# Worked Example: Substitutions in a Two-Helix Interface

The target is a bacterial Phage-Barnase-EndoU-ColicinE5/D-RelE like nuclease 2 domain-containing protein, and the binder is an 89-residue minibinder. All structures and binding effects described here are computed; none has been measured.

Target sequence: MAFSVNGVPIRLTRERWFHIVENHDELAGRYDDVLSTIENPDLILQGYGGALLAVRGMGRLRYLVVVYKELSSDDGFVLSAYFTRKIDRRKAIWKRSS

Starting binder sequence: MNNLSSAEKAELYDKIINIGLKHFYRFIREKRRRRREEEEEEEEDEEEEEEEEEYYHELEEKQIGKFLEIIDKANNPEELERLAEKELQ

The two are predicted to dock like this:
Amino acid sequence: MAFSVNGVPIRLTRERWFHIVENHDELAGRYDDVLSTIENPDLILQGYGGALLAVRGMGRLRYLVVVYKELSSDDGFVLSAYFTRKIDRRKAIWKRSS
Amino acid sequence: MNNLSSAEKAELYDKIINIGLKHFYRFIREKRRRRREEEEEEEEDEEEEEEEEEYYHELEEKQIGKFLEIIDKANNPEELERLAEKELQ
Repeated sequence: MAFSVNGVPIRLTRERWFHIVENHDELAGRYDDVLSTIENPDLILQGYGGALLAVRGMGRLRYLVVVYKELSSDDGFVLSAYFTRKIDRRKAIWKRSS
Repeated sequence: MNNLSSAEKAELYDKIINIGLKHFYRFIREKRRRRREEEEEEEEDEEEEEEEEEYYHELEEKQIGKFLEIIDKANNPEELERLAEKELQ
């Protein structure tokens, strides 16, 4: 479980994690990186359907993107995650303070 | 649904999203397979692979968004499951 920048607890169950890794195998062994990205992103992008994308730079892989939803002030959950070399900064709604 | 605790609501939503994503990933694997068969196999460079992955990331995000919207609209767990399954057809 990770607390978002808004202080919302974001759940990542073992079942959800298994499905994520099954479809994004580059994430094997990176469970803690996914949670850390939710807690300490470089930026957050607006996703579809009210989802949020927490983004952190990861060096050679460029960016770790975590797709999550804040369901209420007391609950949220991880929907997906993946590595990418490009992100759409025009969708940014939150950036880490300089 | 509204008389459930926050934890019970969250558990129900989590189960429905897991079911929906499972169907979605099965659909994406089938779509990738058919696309390769129709366009004949060609050697791809790193840039083309990146563009393909970005395309499927975008599709995944859009499908997740549709499931989130369905969750907001459903009136009961049976309707939620039915709407999610219909979306994948």

## Round 1: N18D/I64F

The starting design is the first baseline. Asn18, on the binder's first helix, packs against the target's Glu15 and hydrogen-bonds to its Arg16. Ile64, on the second helix, packs on the target's Leu79. The round places Asp at 18 and Phe at 64.

Introduced into the baseline, N18D/I64F produces essentially no net change in predicted binding, and the baseline stays as it was. Asp18 forms a salt bridge with Arg16 but also sits near the like-charged Glu15, while Phe64 packs on Ser80 instead of Leu79. The attraction and repulsion around Asp18 may largely cancel.

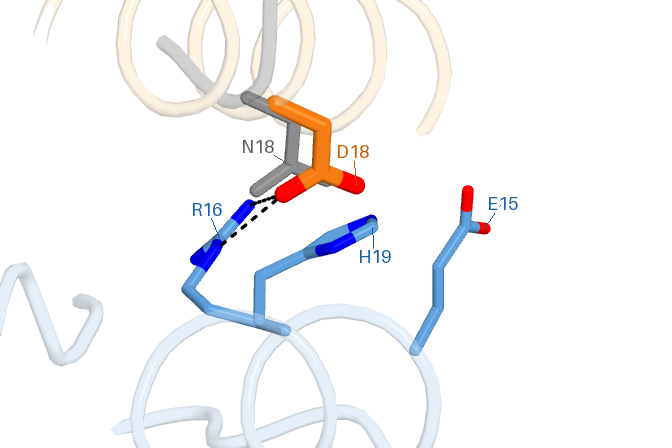
N18D near target residues Glu15, Arg16 and His19, with the old side chain in gray, the new one in orange and the target's residues in blue. Dashes in these pictures mark polar contacts in a single prediction; only those that persist from model to model count as bonds in the text.

## Round 2: K22D/E61L

Lys22, on helix 1, has no steady contact with the target. Glu61, on helix 2, packs on the target's Tyr48 and hydrogen-bonds to its Tyr82. Asp replaces the first and Leu the second.

It is the K22D/E61L variant whose binding is assessed here, and that binding is predicted to be far stronger than that of the baseline. Both substitutions are carried forward. Asp22 now hydrogen-bonds to the target's His19, and Leu61 packs among Tyr48, Leu53 and Val67. A nonpolar side chain plausibly suits that greasy patch better than a charged one, though the two changes are not separated here.

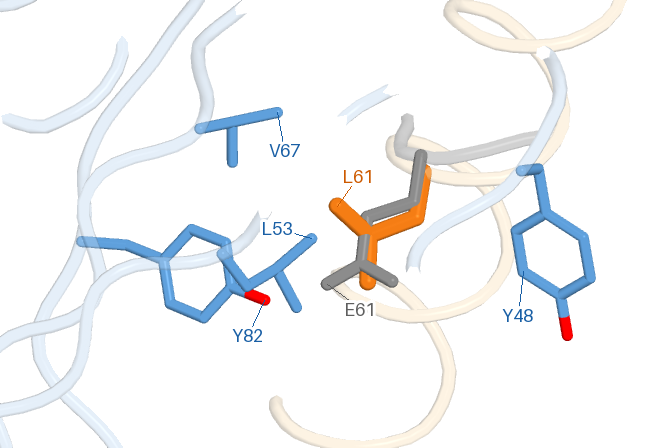
E61L beside target residues Tyr48, Leu53, Val67 and Tyr82.

## Round 3: H57N/E60F

Both positions lie on helix 2. His57 packs on the target's Tyr82 and Thr84; Glu60 hydrogen-bonds to His24 and Ser80. The round installs Asn at 57 and Phe at 60.

H57N/E60F versus the baseline, in predicted binding: a large advantage to the baseline, which is kept. Asn57 still packs on Tyr82 and gains a hydrogen bond to Thr84. Phe60 packs on Ser80 and Tyr82, but its side chain cannot hydrogen-bond as Glu60 did, which is a likely part of the cost.

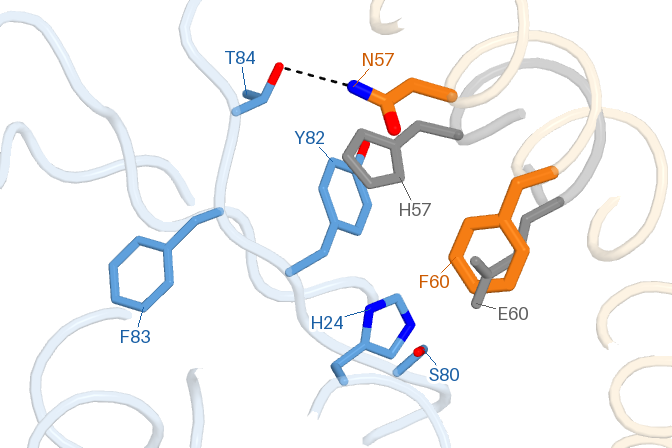
H57N and E60F with target residues His24, Ser80, Tyr82, Phe83 and Thr84.

## Round 4: D22A/L61K

This round revisits the two positions changed in Round 2. Asp22 hydrogen-bonds to the target's His19, and Leu61 packs on Tyr48, Leu53 and Val67. Ala takes the place of Asp22, and Lys that of Leu61.

In silico, the affinity of the D22A/L61K variant declines sharply relative to the baseline, which remains in place. Ala22 touches nothing steadily. Lys61 keeps Tyr48 and Leu53, and packs on and hydrogen-bonds to Tyr82, but loses Val67. The likely reason is a lost polar contact at one site and a charge set in a nonpolar patch at the other.

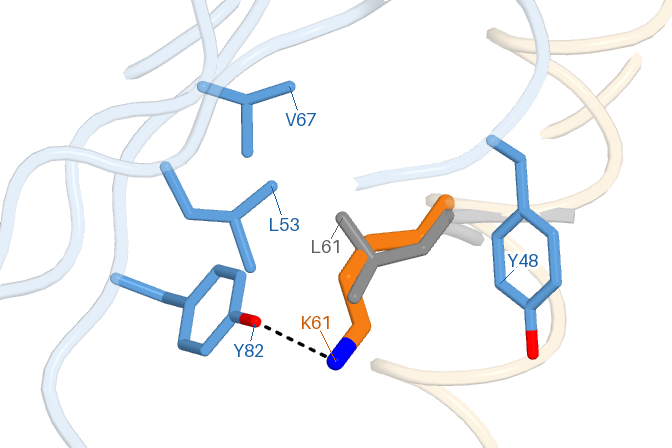
L61K beside target residues Tyr48, Leu53, Val67 and Tyr82.

## Round 5: Y25Q/E60H

Tyr25, on helix 1, packs on the target's His19 and Asn23 and hydrogen-bonds to His24. Glu60, on helix 2, hydrogen-bonds to His24 and Ser80. Gln and His replace them, respectively.

Once Y25Q/E60H is introduced, the binder becomes a much weaker binder by prediction, so the baseline is unchanged. Gln25 packs on and hydrogen-bonds to Asn23 but loses both histidines. His60 keeps the bond to Ser80 and packs on Tyr82, yet it too loses His24. Gln has no aromatic ring to lay against His19, which may contribute.

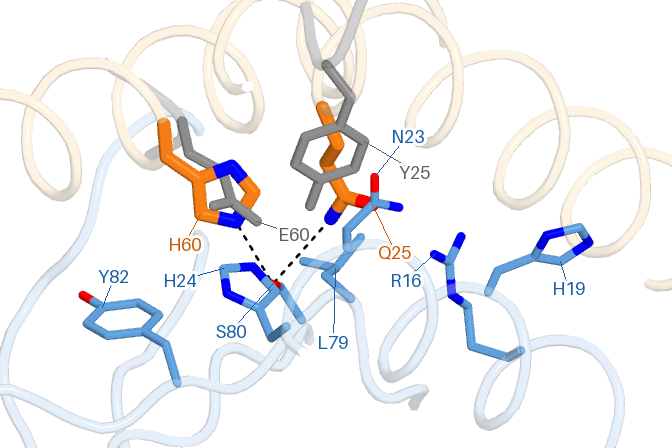
Y25Q and E60H with target residues Arg16, His19, Asn23, His24, Leu79, Ser80 and Tyr82.

## Round 6: E54D/I64E

Glu54 and Ile64 are both on helix 2. The first packs on the target's Lys86, the second on its Leu79. Asp at 54 shortens an acidic side chain; Glu at 64 puts a charge where there was none.

Binding after E54D/I64E is predicted to be far weaker, and the baseline stands. Asp54 makes only marginal contact with Thr84 and Lys86. Glu64 still packs on Leu79, but a charged group gains little from a leucine neighbor, which is a probable source of the loss.

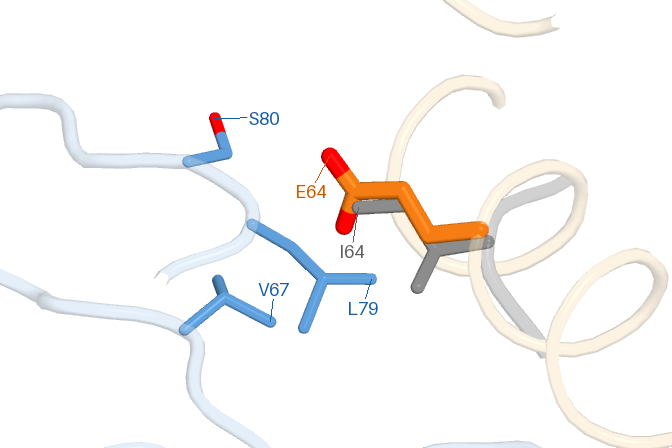
I64E near target residues Val67, Leu79 and Ser80.

## Round 7: D14G/I17M

On helix 1, Asp14 forms a salt bridge with the target's Arg16 despite the nearby like charge of Glu15. Ile17 packs on Phe77 and Leu79. Gly replaces Asp14, and Met replaces Ile17.

Introduced into the baseline, D14G/I17M produces a plain loss in predicted binding, and the baseline is retained. Gly14 hardly reaches Arg16, and Met17 keeps Leu79 but not Phe77. Elsewhere, the binder's Lys9 gains a salt bridge with the target's Asp75. That gain apparently does not make up for losing the acidic partner of Arg16 and some nonpolar packing.

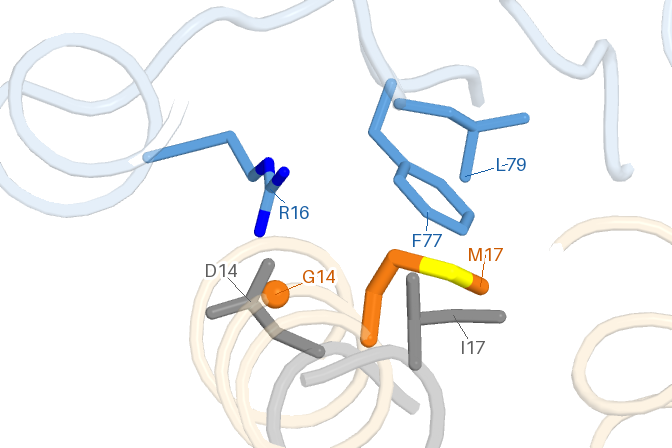
D14G and I17M with target residues Arg16, Phe77 and Leu79.

## Round 8: Y25F/E58A

Tyr25 on helix 1 again packs on the target's His19 and Asn23 and hydrogen-bonds to His24. Glu58 on helix 2 packs on and hydrogen-bonds to Tyr48. Phe removes only the hydroxyl from Tyr25; Ala removes most of the side chain at 58.

It is the Y25F/E58A variant whose binding is assessed here, and that binding is predicted to be far weaker than that of the baseline, which carries on. Phe25 packs on Asn23 and His24 but no longer on His19, and Ala58 has no steady contact. Each substitution removes a hydrogen bond, so either or both may matter.

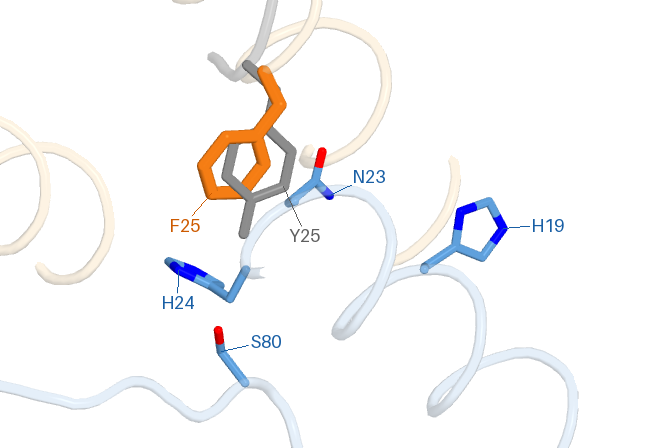
Y25F near target residues His19, Asn23, His24 and Ser80.

## Round 9: L21Q/D22S

These neighbors on helix 1 both meet the target's His19: Leu21 by packing, Asp22 through a hydrogen bond. Gln and Ser take their places.

L21Q/D22S versus the baseline, in predicted binding: a plain advantage to the baseline, which is kept. Gln21 hydrogen-bonds to His19 and to the backbone of Arg16 and Leu79, and packs on Arg16 and His19. Ser22 only grazes His19. The added contacts at 21 do not explain the loss; the uncharged, shorter Ser22 may be part of it.

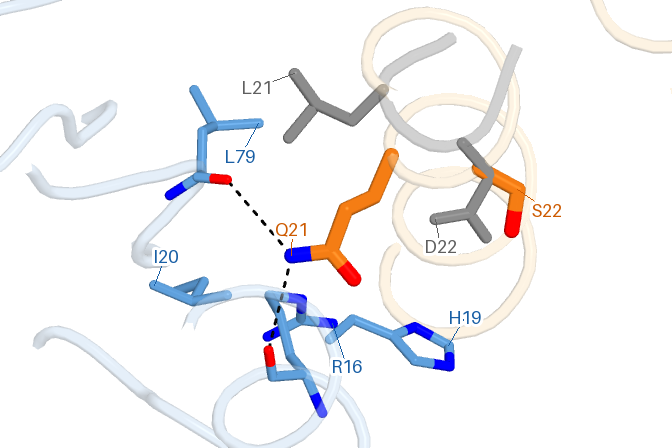
L21Q and D22S with target residues Arg16, His19, Ile20 and Leu79, the old binder laid onto the new pose.

## Round 10: H57W/E60Y

Helix 2 again supplies both positions: His57, packing on the target's Tyr82 and Thr84, and Glu60, hydrogen-bonded to His24 and Ser80. Both receive larger aromatic residues, Trp and Tyr.

In silico, the affinity of the H57W/E60Y variant declines greatly relative to the baseline, which is unchanged. Trp57 packs on Ser80 and Tyr82, while Tyr60 finds no steady partner. Nearby, Leu61 loses Leu53 and Ile64 loses Leu79. The added bulk may disturb the packing of the helix.

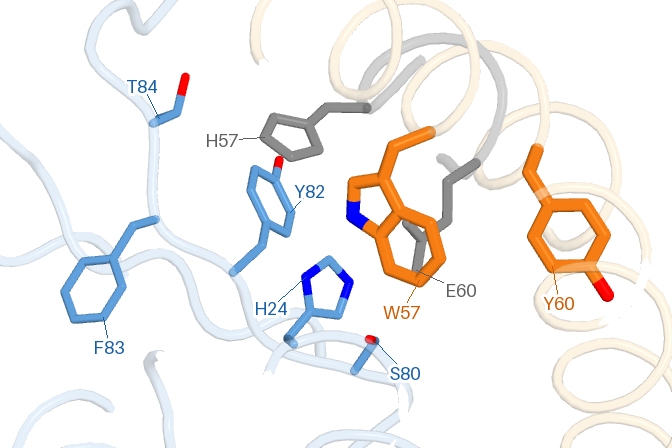
H57W and E60Y with target residues His24, Ser80, Tyr82, Phe83 and Thr84.

## Round 11: N18Q/Y25H

Both positions are on helix 1. Asn18 hydrogen-bonds to the target's Arg16; Tyr25 packs on His19 and Asn23 and hydrogen-bonds to His24. Gln lengthens the first side chain, and His gives the second a smaller ring.

Once N18Q/Y25H is introduced, the binder becomes a much weaker binder by prediction, and the baseline remains. Gln18 hydrogen-bonds to both Arg16 and His19 and packs on His19. His25 retains only its packing on Asn23. The smaller ring probably covers less of the target than Tyr does.

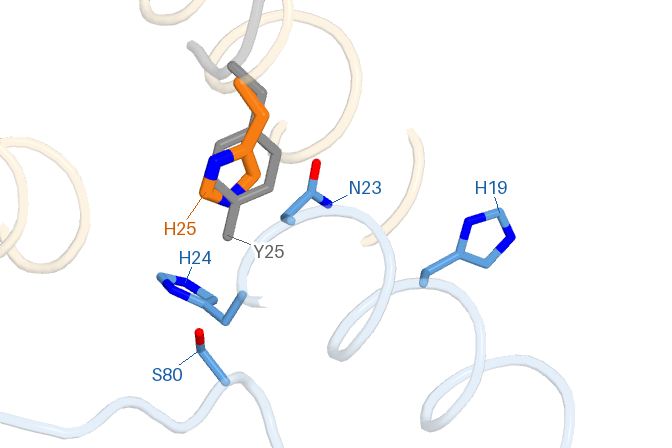
Y25H near target residues His19, Asn23, His24 and Ser80.

## Round 12: F24L/N76D

Phe24 sits on helix 1 and Asn76 in a loop. Neither has a steady contact with the target. Leu replaces Phe24, and Asp replaces Asn76.

Binding after F24L/N76D is predicted to be plainly stronger, so both substitutions join the baseline. Neither new residue touches the target steadily. Elsewhere, Asn18 now packs on His19 and Ile64 on Val67, while Glu50 loses its packing on Arg85. These small shifts do not clearly explain the gain.

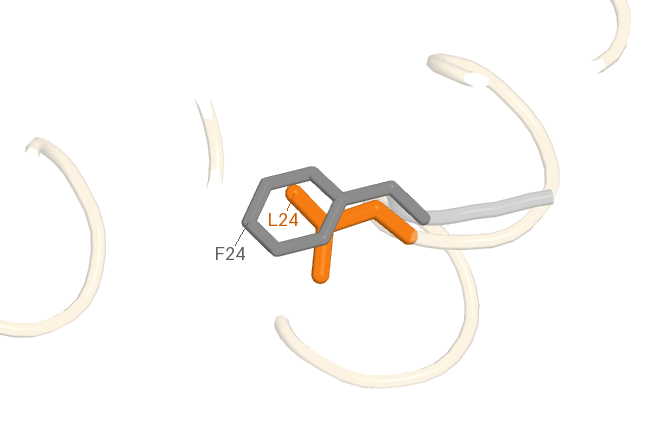
F24L, with no target residue close enough to be drawn.

## Round 13: E60S/I64W

On helix 2, Glu60 hydrogen-bonds to the target's His24 and Ser80, and Ile64 now packs on Val67 and Leu79. Ser and Trp replace them.

Introduced into the baseline, E60S/I64W produces a large loss in predicted binding, leaving the baseline as it was. Ser60 makes no steady contact, and Trp64 holds Leu79 but loses Val67. Ser60 is likely too short to replace Glu60's contacts, and the bulk of Trp64 may add to the problem.

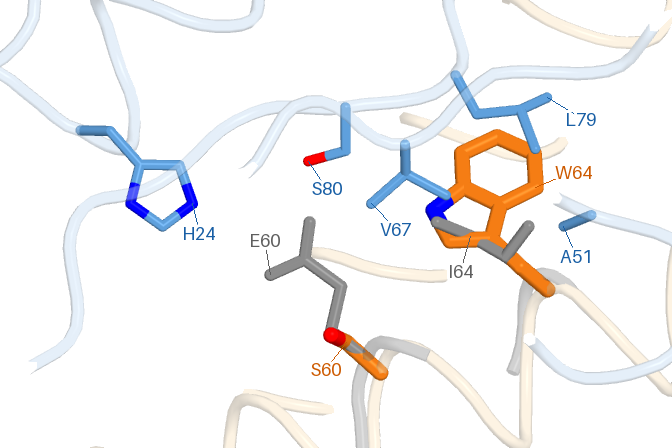
E60S and I64W with target residues His24, Ala51, Val67, Leu79 and Ser80.

## Round 14: H57N/L68F

His57 packs on the target's Tyr82 and Thr84. Leu68, farther along helix 2, packs on Gly49, Ala51, Lys69 and Leu79. Asn goes in at 57 and Phe at 68.

It is the H57N/L68F variant whose binding is assessed here, and that binding is predicted to be far weaker than that of the baseline, which is retained. Asn57 keeps only Tyr82. Phe68 gains Phe77 but loses Ala51. The larger ring may fit less well than Leu beside such small residues.

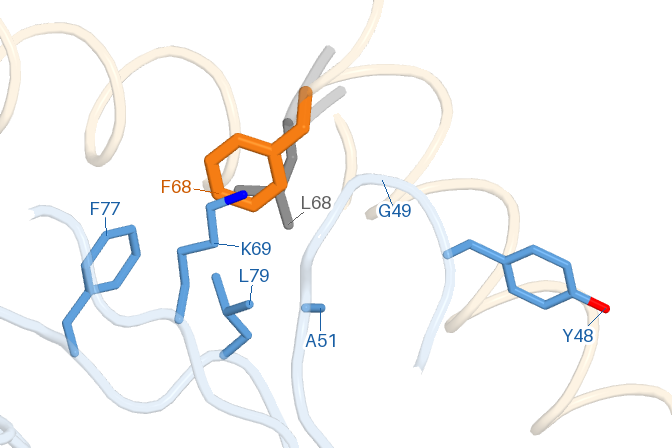
L68F near target residues Tyr48, Gly49, Ala51, Lys69, Phe77 and Leu79.

## Round 15: E50R/E69K

Two acidic residues of helix 2 become basic. Glu50 forms a salt bridge with the target's Arg85, and Glu69 packs on Gly49.

E50R/E69K versus the baseline, in predicted binding: roughly a tie, and the baseline is not replaced. Arg50 packs on Arg85 despite their like charges, and Lys69 still packs on Gly49. The salt bridge at 50 may therefore count for little, unless Lys69 offsets its loss.

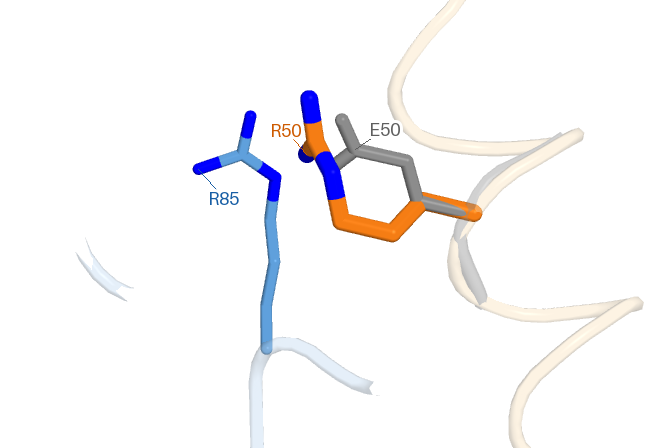
E50R beside target residue Arg85.

## Round 16: E42K/E60F

Glu42 lies in a loop with no steady target contact. Glu60, on helix 2, hydrogen-bonds to the target's His24 and Ser80. Lys and Phe replace them.

In silico, the affinity of the E42K/E60F variant declines greatly relative to the baseline, which stays. Lys42 also touches nothing steadily, and Phe60 only packs on Ser80. Losing Glu60's polar contacts is the likelier cause, though Asp22 also loses its hydrogen bond to His19.

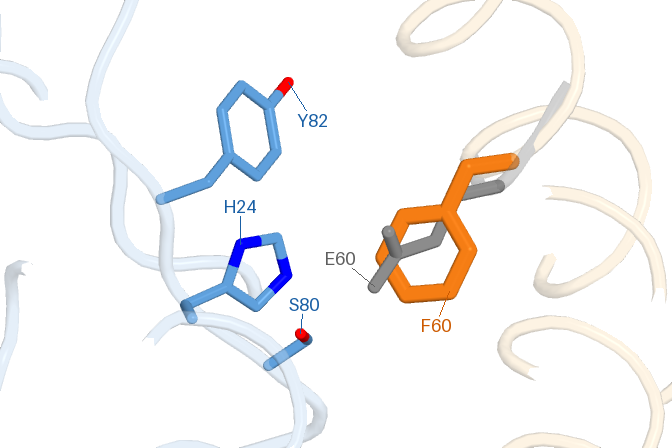
E60F near target residues His24, Ser80 and Tyr82.

## Round 17: D22L/E54S

Asp22, on helix 1, hydrogen-bonds to the target's His19; Glu54, on helix 2, packs on Lys86. Leu and Ser replace them.

Once D22L/E54S is introduced, the binder becomes a plainly weaker binder by prediction, and the baseline holds. Leu22 has no steady contact, and Ser54 barely reaches Thr84 and Lys86. Leu cannot supply the polar contact to His19, which may account for part of the loss.

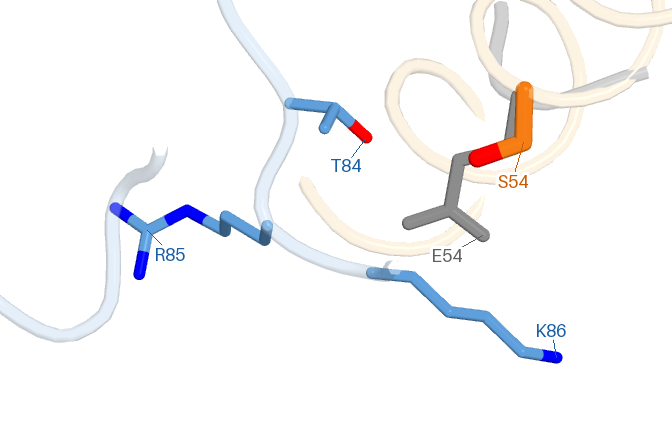
E54S near target residues Thr84, Arg85 and Lys86.

## The Final Design

The best design overall is the Round 12 baseline, which carries K22D, E61L, F24L and N76D. Its binding is predicted to be far stronger than that of the starting design.

Final binder sequence: MNNLSSAEKAELYDKIINIGLDHLYRFIREKRRRRREEEEEEEEDEEEEEEEEEYYHELELKQIGKFLEIIDKANDPEELERLAEKELQ

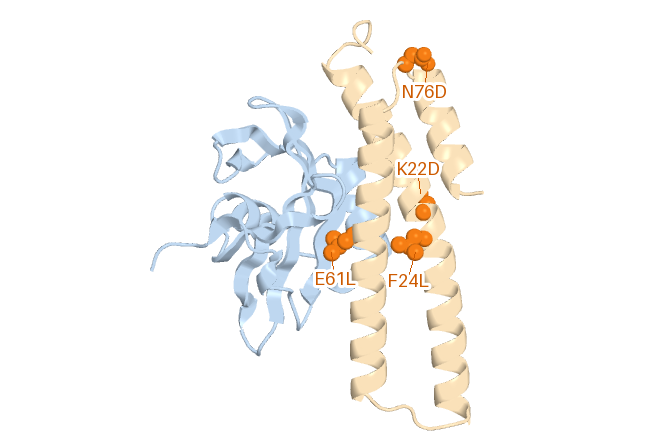
The whole final complex, with the target in pale blue, the binder in pale orange and the side chains that differ from the start as orange spheres.

## What This Target Wants from a Binder

The predictions favor a two-helix interface that is nonpolar at its center and polar around it. On helix 2, they favor Leu at 61, against Tyr48, Leu53 and Val67, and medium-sized aliphatic residues at 64 and 68. Charge at 61 or 64, and aromatic bulk at 64 or 68, mostly accompany large predicted losses, although Phe64 is neutral in the starting design.

Position 60 gives the most consistent signal: Glu, bonded to His24 and Ser80, is favored over Phe, His, Tyr and Ser, always with a second change present. On helix 1, the predictions favor Tyr at 25; Gln, Phe and His each lose its contact with His19. They also favor Asp at 22, over Ala, Ser and Leu, to meet His19, and perhaps Asp at 14 to pair with Arg16.

Charge matching is less decisive at the edge, where reversing Glu50 and Glu69 together costs almost nothing. Because every round pairs two substitutions, these preferences remain inferences about positions rather than isolated effects.